# Fitting a nanobody to dihydrofolate reductase

How does a protein grip a surface where oily side chains lie beside acidic ones and exposed backbone? Covering the oily parts releases water favorably, but polar groups that lose their water need new partners. A nanobody faces this problem at a site made of strands, a helix and loops on dihydrofolate reductase from Enterobacterales.

The target sequence: MIISLIAALTTNHIIGKKNVIPWYLPIDIKWFKYHTLYKPIIMGRKTFESIGKKPLLNRLNIVLSRNLLNNYNGVFIAENIDEALSLIQDAYEVMVIGGSEIYNVFLPRAQRLYLTYIHNMVEIDGDILFPDYDIREWKSIFNSFYKVREDCFCYLHFSILERY

The starting nanobody: EVQVVESGGGLVQPGGSLRLSCAASGFSSSTGRAIIGWYRQAPGNQHERVALISSGGTAFYPDSVKGRFTISRDNAKNTGYLQMNSLKSEDTAVYYCATFPINHTGGTYQYWGQGTQVTVSS

Modelled complex:
Amino acid sequence: MIISLIAALTTNHIIGKKNVIPWYLPIDIKWFKYHTLYKPIIMGRKTFESIGKKPLLNRLNIVLSRNLLNNYNGVFIAENIDEALSLIQDAYEVMVIGGSEIYNVFLPRAQRLYLTYIHNMVEIDGDILFPDYDIREWKSIFNSFYKVREDCFCYLHFSILERY
Amino acid sequence: EVQVVESGGGLVQPGGSLRLSCAASGFSSSTGRAIIGWYRQAPGNQHERVALISSGGTAFYPDSVKGRFTISRDNAKNTGYLQMNSLKSEDTAVYYCATFPINHTGGTYQYWGQGTQVTVSS
Repeated sequence: MIISLIAALTTNHIIGKKNVIPWYLPIDIKWFKYHTLYKPIIMGRKTFESIGKKPLLNRLNIVLSRNLLNNYNGVFIAENIDEALSLIQDAYEVMVIGGSEIYNVFLPRAQRLYLTYIHNMVEIDGDILFPDYDIREWKSIFNSFYKVREDCFCYLHFSILERY
Repeated sequence: EVQVVESGGGLVQPGGSLRLSCAASGFSSSTGRAIIGWYRQAPGNQHERVALISSGGTAFYPDSVKGRFTISRDNAKNTGYLQMNSLKSEDTAVYYCATFPINHTGGTYQYWGQGTQVTVSS
């Protein structure tokens, strides 16, 4: 099973501010959907709350929580990482969708990173970071660039990295 | 559409045993990849998870039932089982089976049965 992280981040590795994603990028939403659809997704409790406490459709939603929530909200609650991974071991790929604490725990086990780098956006103030990773340990296997507008220097860099 | 039906509930004395069955139907693809779970709810209480089993047969239990309850599955029959031994009055509840498909295109990613009553009373 491939363990993958998917995130959108600034060039300073900002992924959010106080449990809120500080940007709205429709093309990144399409990228996220395309790469997560029909796969198990793993998230922390705060991330689940930040998306409105509703499961993302057409994906098995796994929320990591020691304080078990009721499974009636269309999500599966796993107590810990080993439980989550053991329960989905037959999946080809699992997508870790955040937040920062969850990315930190999964990064050492990950084989792929699906990263959206946000360039030259109006300065984004944030205090939640994507974990540091050594780029020398990762091979870029996909790159695509998208201009947000024709008359600005803001663009998105979509990248897939694989661990050597 | 996946349907889940529980059976095997009933009245039993303290110290007795029951075996619950969870039959799933309506899967058009690999149902052996679903997570199977058993949950219970007593009147006035929230649902409590009592067992989970992976497609590969790895099981998880809370301390309240560990050593007394055993979850198993027969993937060829799309059926899960809960063997309940050394039953206590505190085990009295409606027991629900749930399935959570892992590799499923479209539709719902959790399916619940109607529940089966288990009553432990002298």

Every structure and effect here comes from comparing computed models of the interface, with nothing measured. Residues are numbered sequentially along each chain, not by an antibody scheme. Each trial alters the best design so far, the incumbent, and its mutations are kept only if it ranks higher.

## 1. Gly107 to Lys

What happens when Gly107, in the binder's CDR3 loop, becomes Lys? The mutation is predicted to be very harmful. Both residues only graze target Asn58, so the contacts offer no explanation. Perhaps the loop needs a backbone shape that glycine adopts more easily.

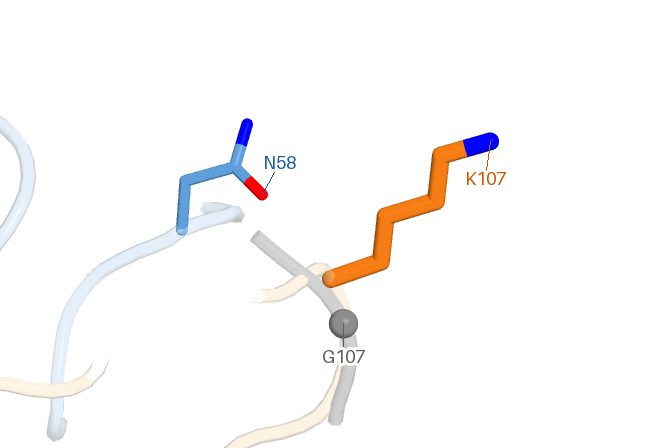
Gly107 to Lys near target Asn58, with the old residue in gray, the new in orange and the target in blue. In every panel, a dashed line is a polar contact in that particular model; the text follows the consensus of the predictions, so the two can differ.

## 2. Tyr109 to Leu, Gln110 to Asn

What if CDR3 takes two smaller side chains, Tyr109 to Leu and Gln110 to Asn? The variant ranks lower. Tyr109 lies against target Asn58, Arg59 and Leu60 and hydrogen-bonds to the Asn58 backbone. Leucine gives up that bond and Leu60, picking up target Pro55, Leu57 and Gly74. At position 110, the backbone hydrogen bond moves from target Val75 to Gly74. Either mutation could be responsible.

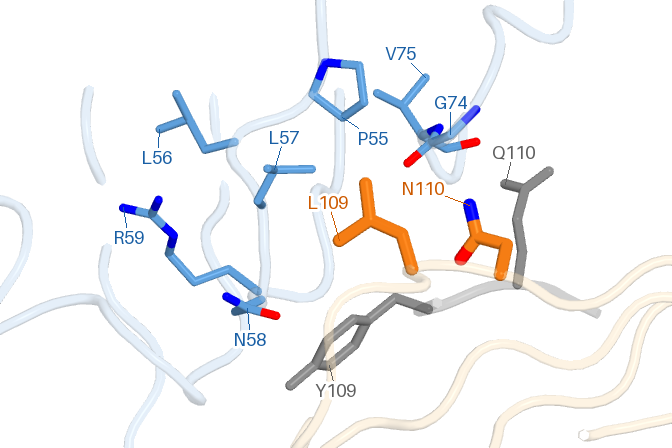
Tyr109 to Leu and Gln110 to Asn, with target Pro55 through Arg59, Gly74 and Val75.

## 3. Tyr109 to Phe

How does Tyr109 to Phe fare, removing only a hydroxyl? It is predicted to bind more weakly. The ring still meets target Asn58, Arg59 and Leu60, but cannot hydrogen-bond to the backbone. A polar tip seems to suit this polar loop.

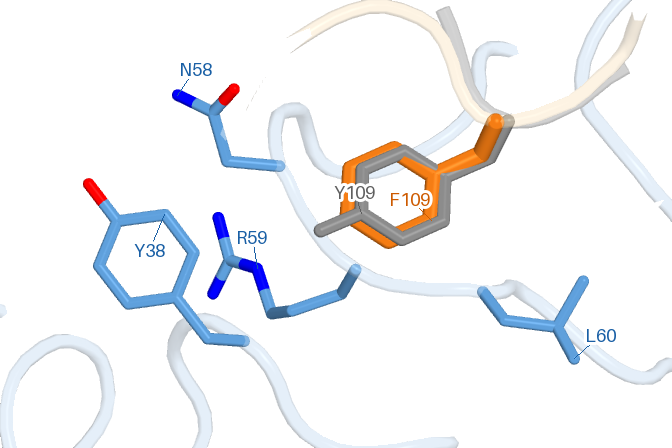
Tyr109 to Phe among target Tyr38, Asn58, Arg59 and Leu60.

## 4. Ile53 to Tyr, Ser54 to Trp

What do two aromatic rings in CDR2 do, Ile53 to Tyr and Ser54 to Trp? Together they are predicted to be strongly deleterious. In the incumbent, Ser54 rests on Leu87 of the target helix, which Ile53 just brushes. The variant cannot be placed reliably on the target, so crowding is only a plausible guess.

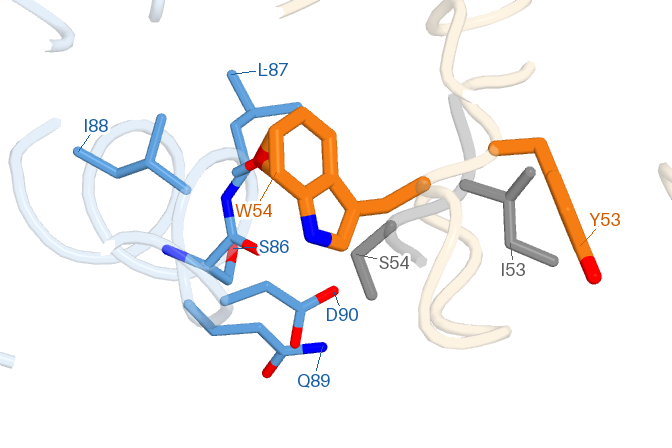
Ile53 to Tyr and Ser54 to Trp beside target Ser86 through Asp90.

## 5. Ser55 to Tyr

And a ring one place further along, Ser55 to Tyr? This is predicted to be helpful, and Tyr55 joins the incumbent. Serine's hydrogen bond to target Asp90 gives way to packing against the same residue, while binder Arg49 loses its bond to the backbone of target Ile77. The broader surface may be worth more than a bond for which water competes.

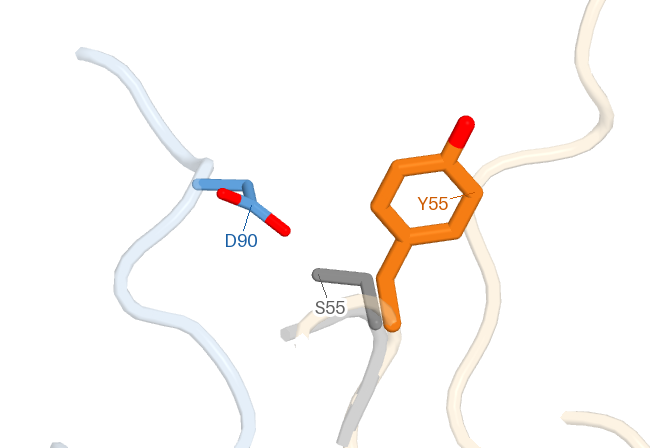
Ser55 to Tyr next to target Asp90.

## 6. Phe100 to Ala

What follows from removing a CDR3 ring, Phe100 to Ala? The change is predicted to be neutral, and the incumbent keeps Phe100. Both side chains touch target Phe76. Elsewhere, binder Ile35 reaches target Leu60 and binder Tyr39 bonds to the backbone of target Ile77, while other contacts lapse, including the hydrogen bond from binder Tyr109. These shifts may offset one another.

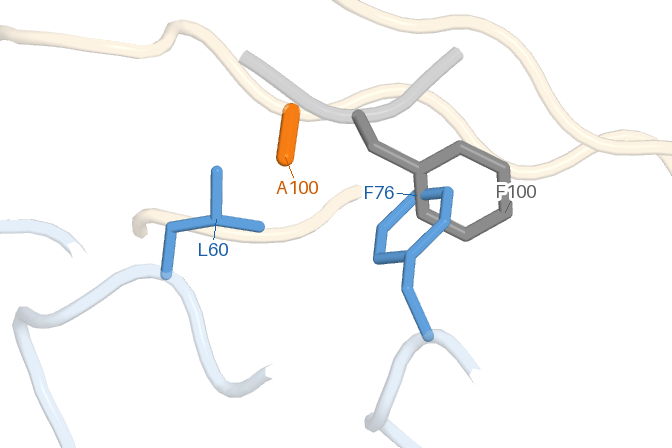
Phe100 to Ala with target Leu60 and Phe76.

## 7. Arg33 to His, Asn103 to Arg

What about Arg33 to His in CDR1 together with Asn103 to Arg in CDR3? The pair is predicted to bind more tightly, and both are carried forward. Position 33 only skims target Asp90 either way. Where Asn103 makes glancing contacts, Arg103 lies along target Asp90 and Tyr92, hydrogen-bonding to Tyr92 and the Asp90 backbone. Binder Gln110 also gains a bond to the backbone of target Gly74. Arginine's reach is an attractive explanation, though the trial does not separate the mutations.

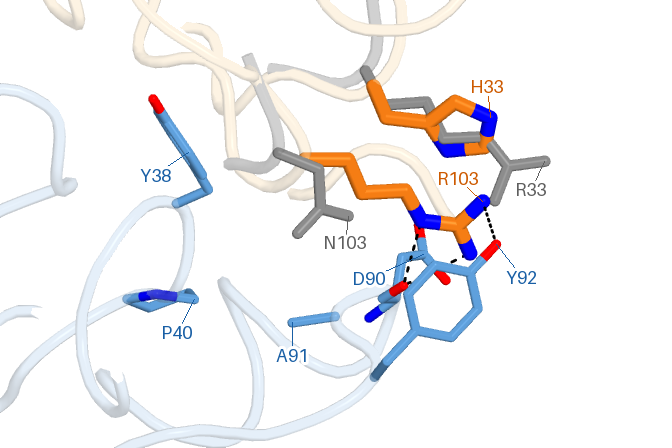
Arg33 to His and Asn103 to Arg, with target Tyr38, Pro40, Asp90, Ala91 and Tyr92.

## 8. Ile35 to Val, Thr105 to Leu

How does the design respond to Ile35 to Val in CDR1 with Thr105 to Leu in CDR3? It ranks far lower. Ile35 spans target Phe76 and Leu87, whereas the shorter valine reaches only Leu87. Position 105 stays at the fringe of target Tyr38, and binder Arg103 loses its bond to target Tyr92. A gap over Phe76 could be costly, but Leu105 may share the blame.

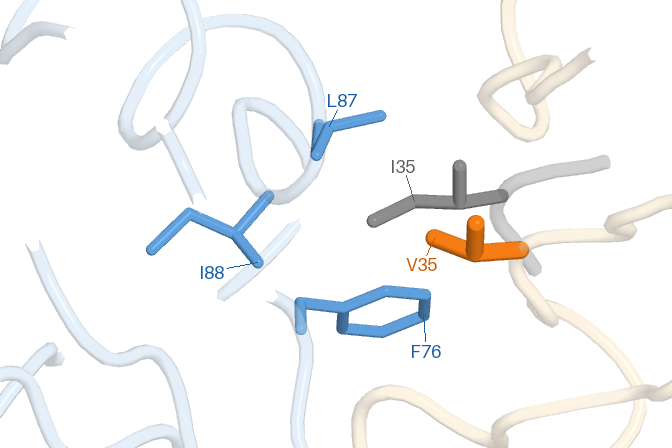
Ile35 to Val facing target Phe76, Leu87 and Ile88.

## 9. Phe100 to Thr

What would you expect of Phe100 to Thr? It is predicted to be harmful. Contact with target Phe76 remains, but CDR3 gains contacts around target Asn58 and Arg59 while binder Arg103 and Tyr109 lose their hydrogen bonds. Since alanine is tolerated in an earlier incumbent, threonine's polarity or branching seems a likelier cause than the missing ring.

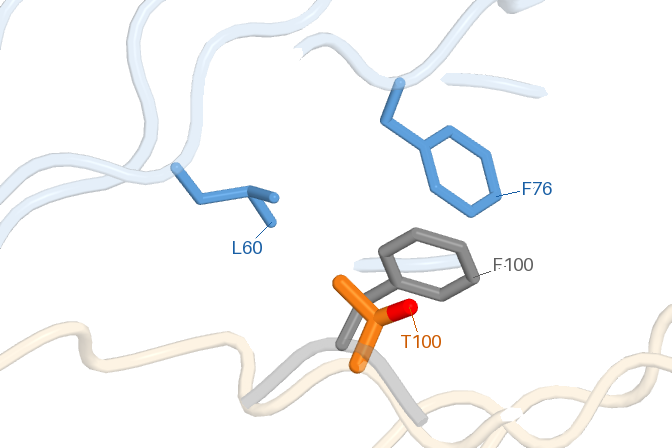
Phe100 to Thr with target Leu60 and Phe76.

## 10. Ser29 to Leu

Where does Ser29 to Leu, in CDR1, land? It ranks higher and becomes the incumbent. Neither residue touches the target consistently, so the effect is presumably indirect. Binder His104 now meets target Tyr38, and binder Tyr109 loses its backbone bond to target Asn58, suggesting that this bond is not essential.

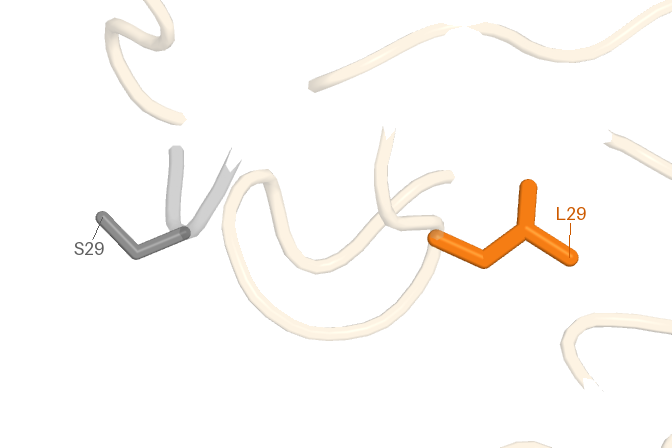
Ser29 to Leu, with the old binder laid onto the new pose and no target residue near enough to draw.

## 11. Phe60 to Tyr, Ile102 to Thr

What comes of adding two hydroxyls, Phe60 to Tyr in CDR2 and Ile102 to Thr in CDR3? The variant is predicted to bind much more weakly. Binder Tyr60 stays on target Glu83 and Leu87 and trades packing on Ser86 for a hydrogen bond. Ile102 fits among target Leu60, Ile88, Asp90 and Ala91; threonine loses Asp90 and Ala91, and neighboring Arg103 lets go of target Tyr92. A polar group may sit poorly in this largely oily spot, although neither mutation is tested alone.

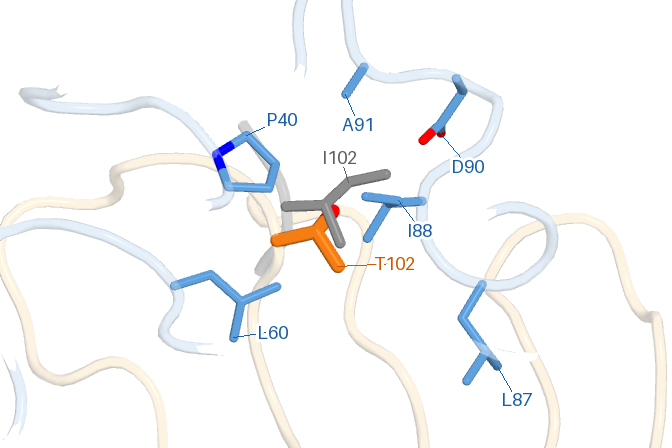
Ile102 to Thr among target Pro40, Leu60, Leu87, Ile88, Asp90 and Ala91.

## 12. His33 to Arg, Thr108 to Lys

And more positive charge, from His33 to Arg and Thr108 to Lys? The combination is predicted to be beneficial, and the incumbent takes both. The restored Arg33 leans on target Asp90, as histidine does by this stage, while position 108 in CDR3 has no lasting partner before or after. The contacts leave the gain unexplained; longer-range attraction to the site's acidic residues is one possibility.

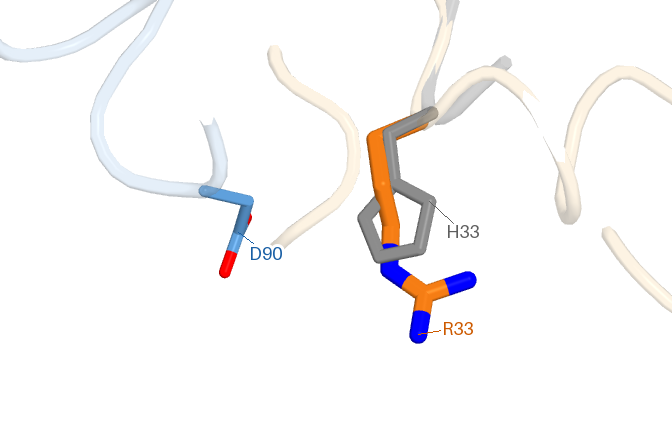
His33 to Arg beside target Asp90.

## 13. Ile102 to Thr, Gln110 to Asn

What if Ile102 to Thr is paired with Gln110 to Asn? This is predicted to be very harmful. Thr102 retains target Ile88 and Ala91 but loses Leu60 and Asp90. The shorter Asn110 still touches target Gly74 but forms no bond to the Val75 backbone. Both mutations also appear in earlier lower-ranked pairs, which casts suspicion on each without isolating either.

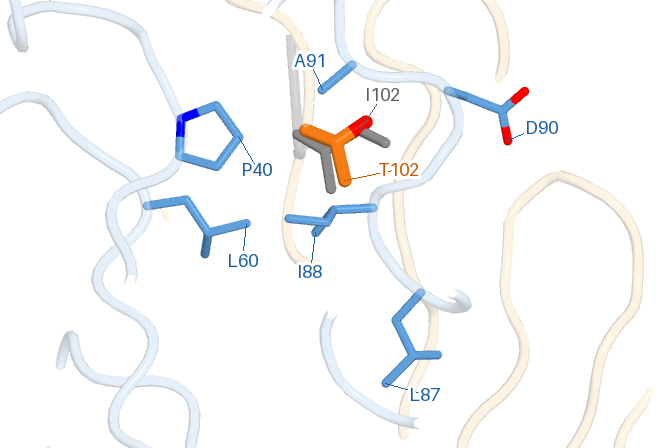
Ile102 to Thr, with target Leu60, Ile88, Asp90 and Ala91 among its neighbors.

## 14. Ile35 to Leu

What does moving one methyl branch do, Ile35 to Leu? The design ranks far lower. Both isomers touch target Phe76 and Leu87, so a change of partners cannot account for it. With size and greasiness nearly equal, exact shape probably matters, either against the target or within the nanobody.

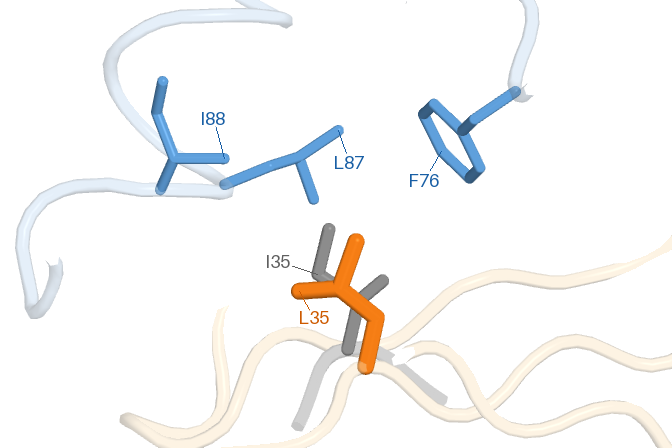
Ile35 to Leu facing target Phe76, Leu87 and Ile88.

## 15. His104 to Met

How about a flexible chain in place of a CDR3 ring, His104 to Met? The mutation is predicted to be deleterious. Histidine sits against target Tyr38, which methionine scarcely reaches. A flat ring may suit that aromatic neighbor better, and the return of binder Tyr109's bond to target Asn58 does not make up the difference.

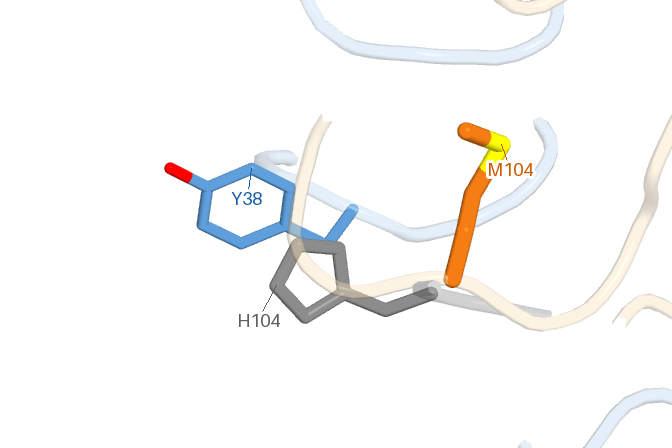
His104 to Met near target Tyr38.

## 16. Arg103 to Tyr

Which way does Arg103 to Tyr move the design? It is predicted to bind more weakly. Tyrosine touches target Ala91 and bonds to the Tyr92 backbone, but lacks arginine's bond to the Asp90 backbone. Binder Phe100 and Ile102 also slip off target Leu60. Arginine may be better at reaching these polar groups while leaving nearby packing intact.

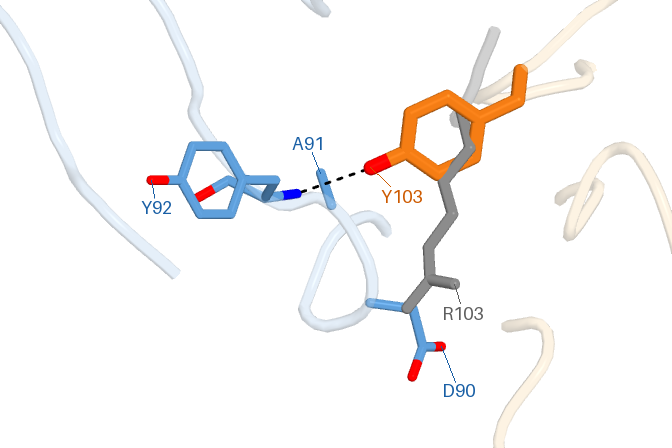
Arg103 to Tyr with target Asp90, Ala91 and Tyr92.

## 17. Ser54 to Arg

What does a positive charge in CDR2 bring, Ser54 to Arg? It is predicted to be strongly deleterious. Arginine keeps serine's contact with target Leu87, adds Gln89 and forms a salt bridge with Asp90. However, binder Phe60 loses target Glu83 and Ser86. The bulk may unseat CDR2 from the helix, which would also fit the variant containing Trp54.

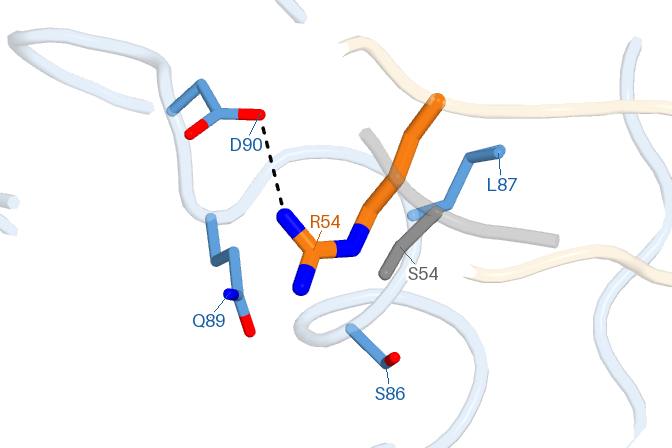
Ser54 to Arg with target Ser86, Leu87, Gln89 and Asp90.

## What does this target want?

The best design is that of trial 12, which ranks far higher than the start and has a confidently predicted interface. It carries Ser29 to Leu, Ser55 to Tyr, Asn103 to Arg and Thr108 to Lys.

Its sequence: EVQVVESGGGLVQPGGSLRLSCAASGFSLSTGRAIIGWYRQAPGNQHERVALISYGGTAFYPDSVKGRFTISRDNAKNTGYLQMNSLKSEDTAVYYCATFPIRHTGGKYQYWGQGTQVTVSS

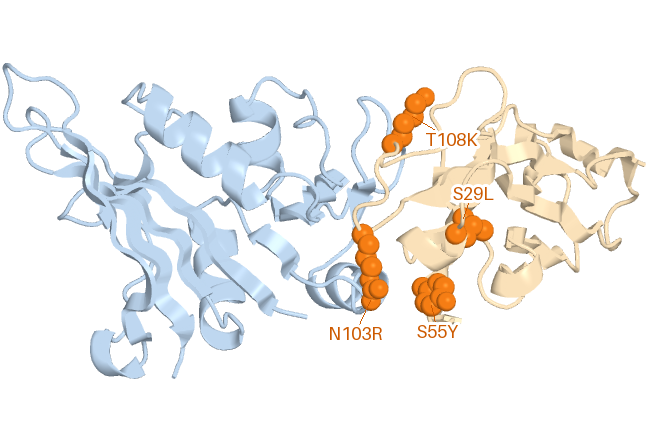
The final complex, with the target pale blue, the binder pale orange and side chains that differ from the start as orange spheres.

The predictions favor a closely fitted hydrophobic center. Binder Ile35 and Leu52 cover target Phe76 and Leu87, binder Phe60 lies on the helix, and binder Ile102 meets target Leu60, Ile88 and Ala91. Isoleucine is preferred at 35 and, judging only from paired mutations, at 102. Position 100 accepts nonpolar side chains as different as Phe and Ala.

Around that center, they favor side chains that combine packing with polar groups: binder Arg103 at target Asp90 and Tyr92, Gln110 at the target's Val75 backbone, His104 on target Tyr38, and Tyr109 along the target's Asn58 loop. Framework Arg49 adds a modelled salt bridge to target Glu83. Binder Leu29, Tyr55 and Lys108 arrive in higher-ranked variants, yet have no steady target contact in the final model.

The predictions disfavor bulk at binder position 54, threonine at 100, lysine in place of Gly107, and even the modest step to leucine at 35. Above all, they favor preserving the fit of the whole interface over adding one attractive contact.